# Designing a minibinder against PilT

The target is the twitching motility protein PilT from Bacillota.

Target sequence: MNQLAELLTKAFHQNASDIHLTVGSVPIFRIDGRLVPYKSNVIQPEDTKEMARSIVSDKLWERLEQEREIDLSHGIAGVSRFRVNIFYQRNNLSLAIRVIPIAIPSLEELELPEVLKK

Starting binder sequence: SRRERRRRRRRRWFRRMFRGIFEVIERLLRERVADGEELDEEEVRAEARSVLKEALDQGLEGADPELVREMLREMERRIERFVRRFFRENQ

In silico complex, binder last:
Amino acid sequence: MNQLAELLTKAFHQNASDIHLTVGSVPIFRIDGRLVPYKSNVIQPEDTKEMARSIVSDKLWERLEQEREIDLSHGIAGVSRFRVNIFYQRNNLSLAIRVIPIAIPSLEELELPEVLKK
Amino acid sequence: SRRERRRRRRRRWFRRMFRGIFEVIERLLRERVADGEELDEEEVRAEARSVLKEALDQGLEGADPELVREMLREMERRIERFVRRFFRENQ
Repeated sequence: MNQLAELLTKAFHQNASDIHLTVGSVPIFRIDGRLVPYKSNVIQPEDTKEMARSIVSDKLWERLEQEREIDLSHGIAGVSRFRVNIFYQRNNLSLAIRVIPIAIPSLEELELPEVLKK
Repeated sequence: SRRERRRRRRRRWFRRMFRGIFEVIERLLRERVADGEELDEEEVRAEARSVLKEALDQGLEGADPELVREMLREMERRIERFVRRFFRENQ
């Protein structure tokens, strides 16, 4: 299991909704609306580059280099699917990742606007 | 000495970590502002402190008390500088 797949799997099992991977930071999960640092070594430039390379095709990589940002969907068998945004920040790659819910939300959860649920 | 070199390496590591975490926090705050959210300065300070303190505690496990105290003070100073700068720039 590669570095990214391991992190995403751990985030999924901790019920994270989002994962943020930025050079200089530790991984940061969003769990129940709160930002929670994941205990690990600080992310290095080679880490985000390698993680991005593990899921980005050569065609999309060319697009990333030109547009400095891309969005893609990524699945891990037996875990979940993820929406991955990869972008340059201070000439290093960063990843902002959302865990795509597998469960079907209830009608109450799907009703909009959310302001009416306060 | 070896002890002094270890302390300098740990201080440098934490300073880089603070910078990286602030970059994540700032990006997320900018997204909320872009979405039209009105941010409360006290809530932003509290959120930043929560994330940084937890990350610091994880990284200082087993560190000597003097280093812990030094890094907590630097954390607080950086939080104040960040909050003041962010709100000045995003009025």

All structures and effects described here come from a structural model and are plausible predictions that no experiment has checked.

## The first helix

The first mutant, G20S+V24H+R27M, scored far below the starting design. In the binder's first helix, G20 had grazed the target's T22–S25 loop, V24 had rested against target H20, T22 and I28, and R27 had lain against target F87. The model could not place the mutant reliably. A larger, polar histidine may have fitted poorly in the valine's site, but the mutations were not tested separately.

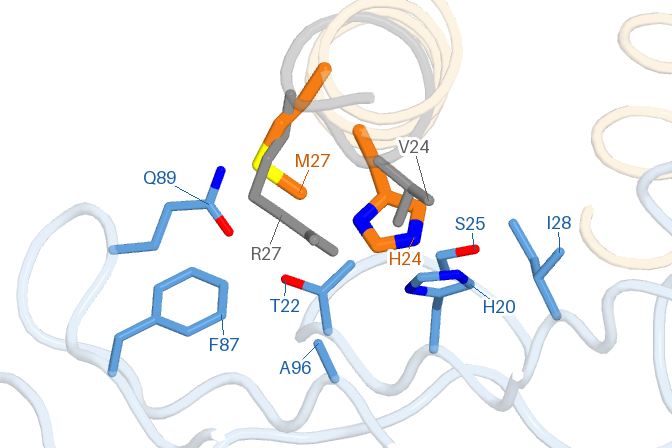
V24H and R27M near target H20, T22, I28 and F87, with old side chains in gray, new ones in orange and target residues in blue. The close-ups each come from a single predicted structure, whose polar contacts are dashed; only those that persist from model to model count as bonds in the text.

## Around target P37 and K39

G20L+A55F+Q58F also ranked far lower. In the binder's second helix, A55 had sat against target P37, while Q58 had hydrogen-bonded to that proline's backbone and leaned on target K39. All three replacements added bulk, and phenylalanine cannot make that hydrogen bond. Crowding may explain why no dependable binding mode emerged.

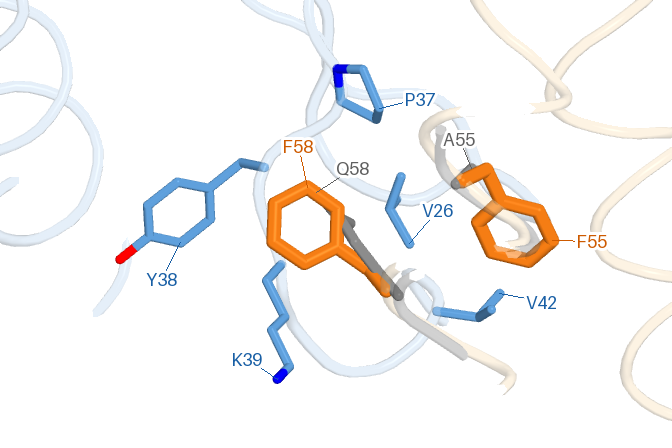
Q58F and A55F, laid onto the earlier design's pose, beside target P37, Y38 and K39.

With Q58R alone, predicted binding was sharply reduced. The arginine kept both the hydrogen bond to target P37 and the contact with target K39, so the contacts did not explain the drop. A positive charge beside that lysine may have been unfavorable.

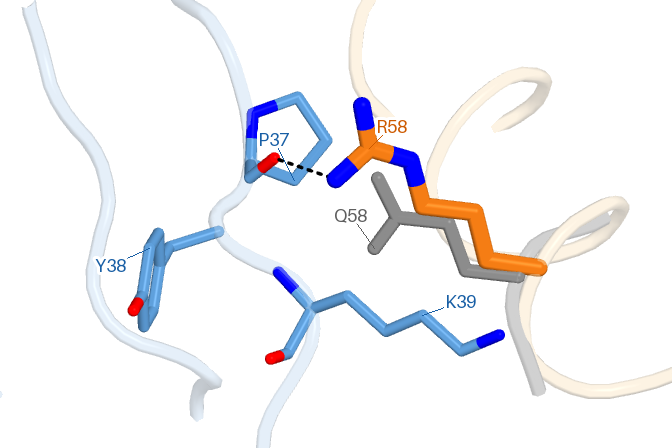
Q58R beside target P37, Y38 and K39.

## Around target F87 and L35

R27Q underperformed badly in silico. The glutamine still touched target F87, as the arginine had. Arginine is longer and carries a flat, charged tip that pairs well with aromatic rings, so reach or charge probably mattered more than simple contact.

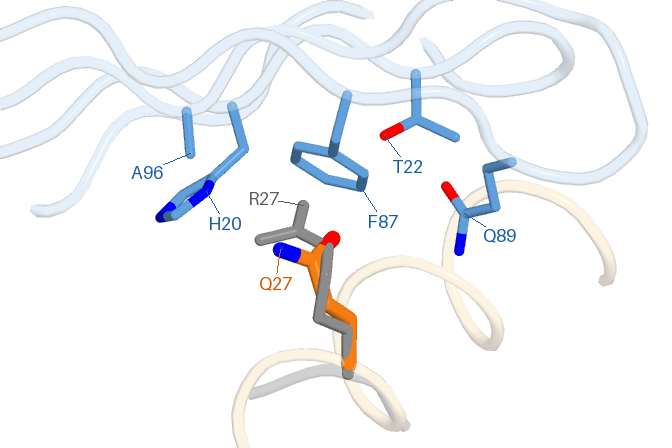
R27Q near target F87, Q89 and A96.

The modelled interface deteriorated severely with E47W. E47, in the binder's second helix, had only brushed target L35, yet the mutant had no trustworthy placement. The large indole ring may not have fitted, or the lost negative charge may have mattered near target R30.

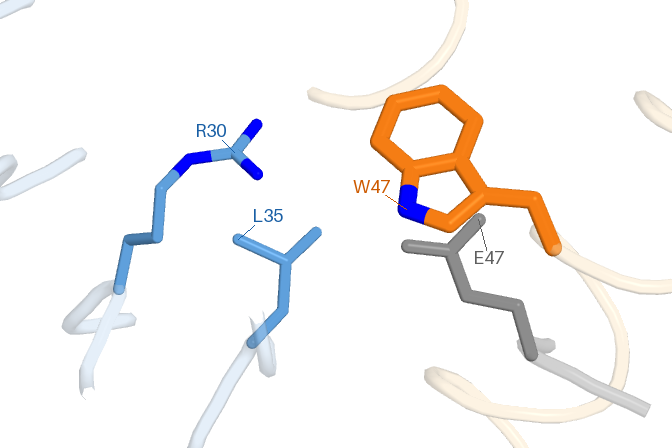
E47W near target R30 and L35.

R27H+L28M+V51F scored far below the starting design, which remained the current lead. Binder L28 had contacted target H20 and L35, and binder V51 had met L35 from the second helix. The mutant reshaped this hydrophobic cluster and removed the arginine beside target F87. Its position on the target became uncertain, and no single mutation could be blamed.

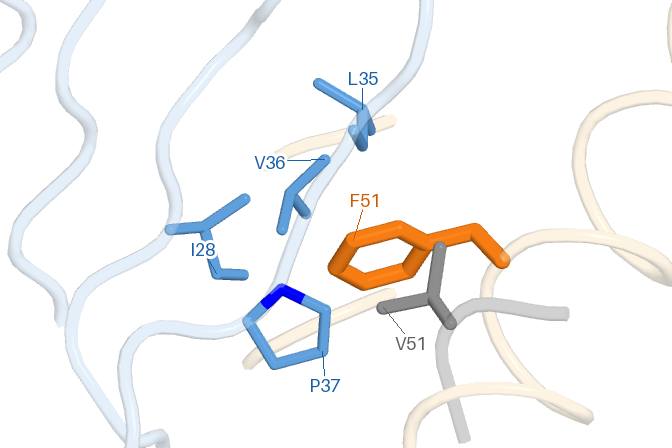
V51F near target I28, L35 and P37.

## The flanks of the interface

W13Q+D35R+E54Y ranked lower than the current lead. Binder position 13 lost its contact with target V42, position 35 stayed clear of the target, and Y54 lay against target P37 as the glutamate had. Binder E47 gained contact with target L35, and binder V51 with P37. However, binder I21 left target I28, binder A55 left P37, and the salt bridge from binder E61 to target K39 broke. These losses seem to have outweighed the gains.

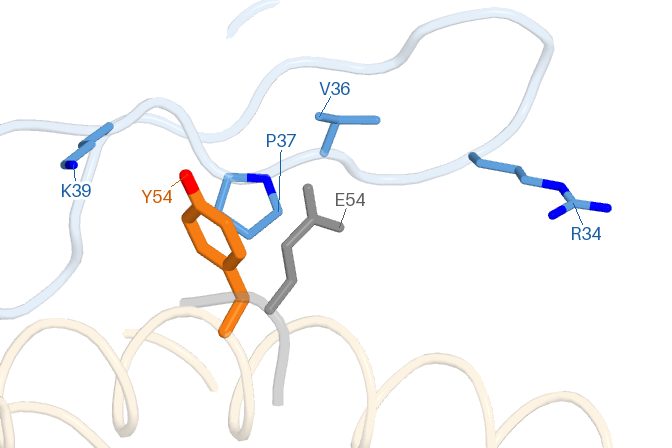
E54Y near target R34, V36, P37 and K39.

## Around target H20, Q89 and R90

E23D+V24I outperformed the starting design in silico and became the current lead. The shorter D23 kept the salt bridge to target R90 and added contact with target Q89. Binder I24 met the same target residues as the valine, H20, T22 and I28, with an extra carbon that may have filled the site better.

Nearby, binder R19 settled against target R90 and binder R27 hydrogen-bonded to target N85, although binder M17 and I21 lost their contacts with target V42 and I28, respectively. Both mutations preserved the original chemistry while adjusting size, and either could have produced the gain.

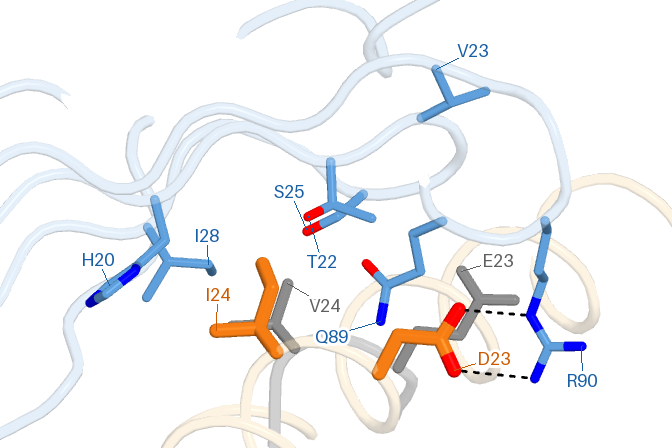
V24I and E23D near target H20, T22, I28, Q89 and R90.

Predicted binding was greatly reduced by L28Q. The glutamine stayed against target H20 and hydrogen-bonded to it and to target R30, but gave up the leucine's contact with target L35. Binder I21, R27 and E31 gained contacts, the last a salt bridge to target R98, while binder E61 lost its bridge to target K39. The new polar interactions apparently could not replace a well-fitted hydrophobic side chain.

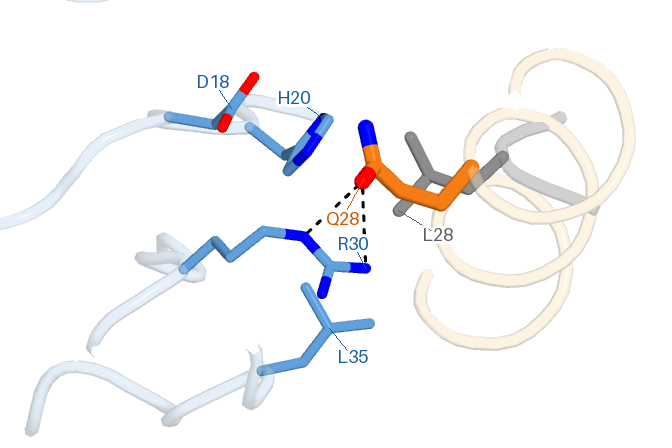
L28Q near target H20, R30 and L35.

D23L+L28F ranked far below the current lead. Binder L23 still touched target Q89 but could not form a salt bridge with target R90. Binder F28 kept target L35 and met R30 in place of H20, and binder I21 regained target I28. The missing charge, the ring's different shape, or both could have been responsible.

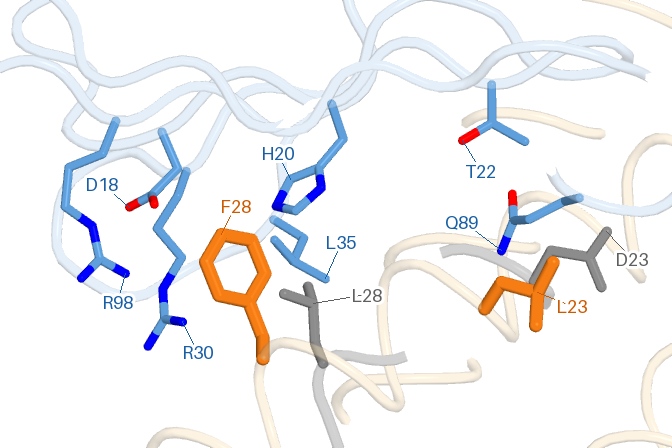
L28F and D23L near target H20, R30, L35 and Q89.

## Around target R30 and V42

E47R underperformed by a wide margin in silico. The glutamate had made only slight contact with target L35, but with arginine the model found no convincing arrangement. Like tryptophan earlier, arginine added bulk and removed an acid near target R30. Together, the two mutants suggested that size or negative charge mattered here.

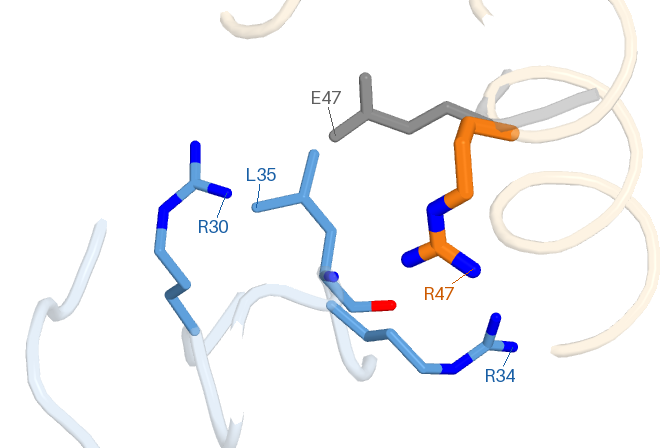
E47R, laid onto the earlier design's pose, near target R30, R34 and L35.

R16Y left predicted binding essentially unchanged and was not kept. The tyrosine, in the binder's first helix, retained the arginine's contact with target G24 and also reached target V42, as did binder M17. Extra contact at this edge seemed to count for little.

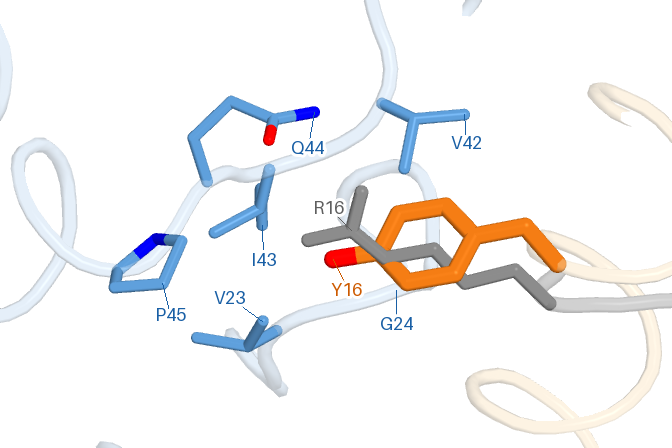
R16Y near target G24 and V42.

W13R scored above the current lead and replaced it. The tryptophan had rested on target V42, whereas the arginine made no lasting contact with the target. Elsewhere, binder V51 gained contact with target I28. The helices may have seated slightly differently, though the contacts did not establish why the mutant ranked higher.

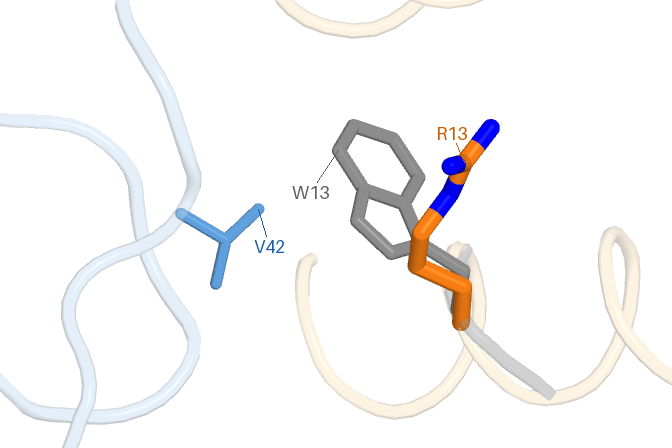
W13R beside target V42.

## Around target T22 and its neighbors

With I24R+L28V, the modelled interface deteriorated drastically. Binder I24 and L28 had together covered target H20, T22, I28 and L35, and the mutant could not be positioned with confidence. A long, charged side chain probably suited this patch poorly, and valine may have been too short to stand in for leucine.

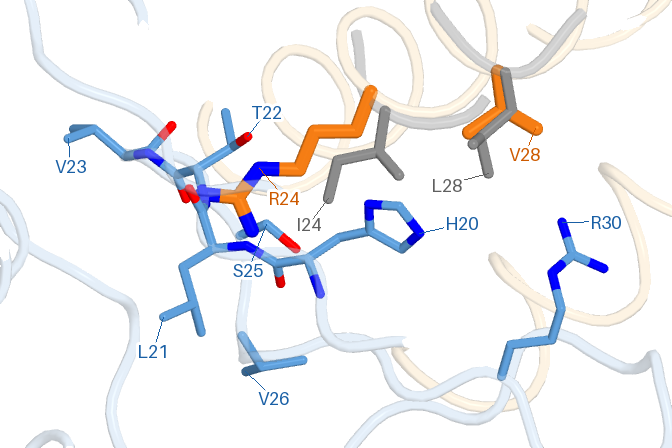
I24R and L28V, laid onto the earlier design's pose, near target H20, T22 and R30.

D23W+E54I ranked much lower than the current lead. Binder W23 touched target Q89 and R90 without the salt bridge, and binder I54 remained against target P37. Binder R19, V51 and Q58 lost close contact with target R90, I28 and P37, respectively. As in the D23L mutant, losing the acid was a plausible cause, but again a second mutation accompanied it.

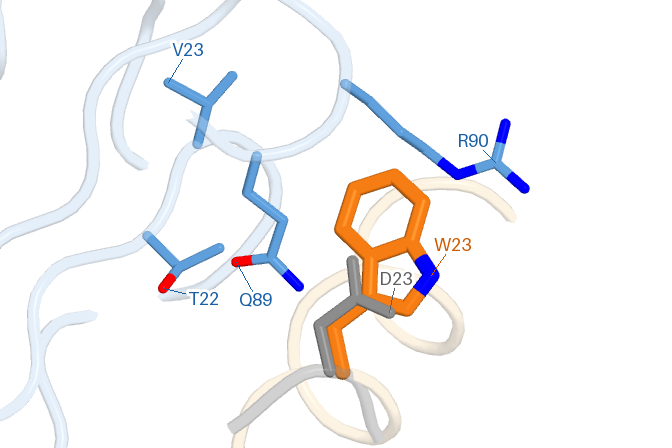
D23W near target T22, Q89 and R90.

G20A+D35R+E54L improved predicted binding and became the current lead. Where the glycine had only skimmed the target's loop, binder A20 nestled against target T22, G24 and S25. Alanine also favors helices, and may have fitted where the earlier serine and leucine were too polar or too large. Binder L54 offered a nonpolar surface to target P37, while binder R35 stayed away from the target.

Binder I21 recovered its contact with target I28, and binder Q58 lost its hydrogen bond to the P37 backbone. The gain could not be assigned to one mutation, and D35R had also appeared in a lower-ranked mutant.

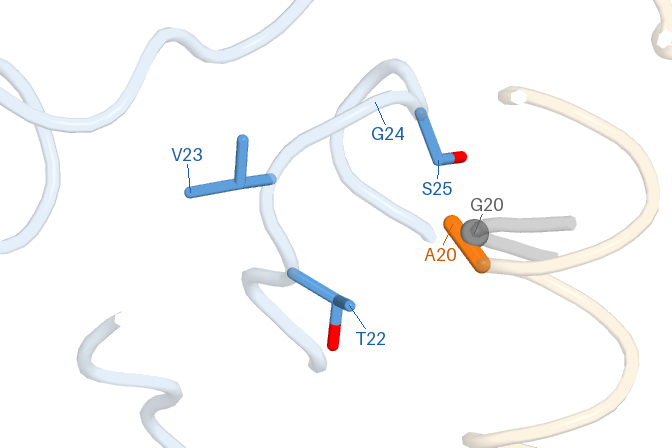
G20A beside target T22, V23, G24 and S25.

## The complete interface

The best design carried W13R+G20A+E23D+V24I+D35R+E54L. It ranked far above the starting design, with a confidently predicted interface.

Final binder sequence: SRRERRRRRRRRRFRRMFRAIFDIIERLLRERVARGEELDEEEVRAEARSVLKLALDQGLEGADPELVREMLREMERRIERFVRRFFRENQ

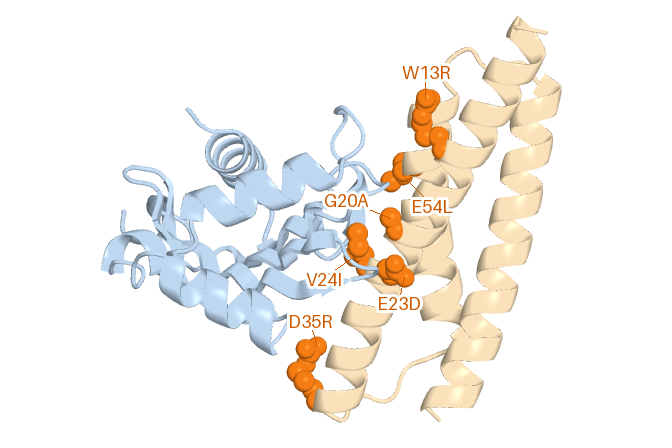
The final complex, with the target in pale blue, the binder in pale orange and side chains that differ from the start as orange spheres.

The predictions favor medium-sized aliphatic side chains at the center. Binder I21, I24, L28 and V51 together covered target H20, T22, I28 and L35. Beside them, the favored design placed a small alanine at binder position 20 against the target's T22–S25 loop, and binder L54 and A55 against target P37.

Around this core, the predictions favor matched charges. Binder D23 paired with target R90, binder E47 with target R30, and binder E61 with target K39. Binder R27 lay against target F87, hydrogen-bonded to N85 and formed a salt bridge with E69. Neutral polar residues completed the rim, with binder S50 hydrogen-bonding to target R34 and binder Q58 resting on target K39.

The single mutants argue against glutamine at binder positions 27 and 28, tryptophan or arginine at 47, and arginine at 58. The combined mutants suggest, less directly, keeping the acid at 23 and avoiding charged or bulky residues in the core. Contact with target V42 appeared dispensable, and added contacts alone were a poor guide to predicted binding.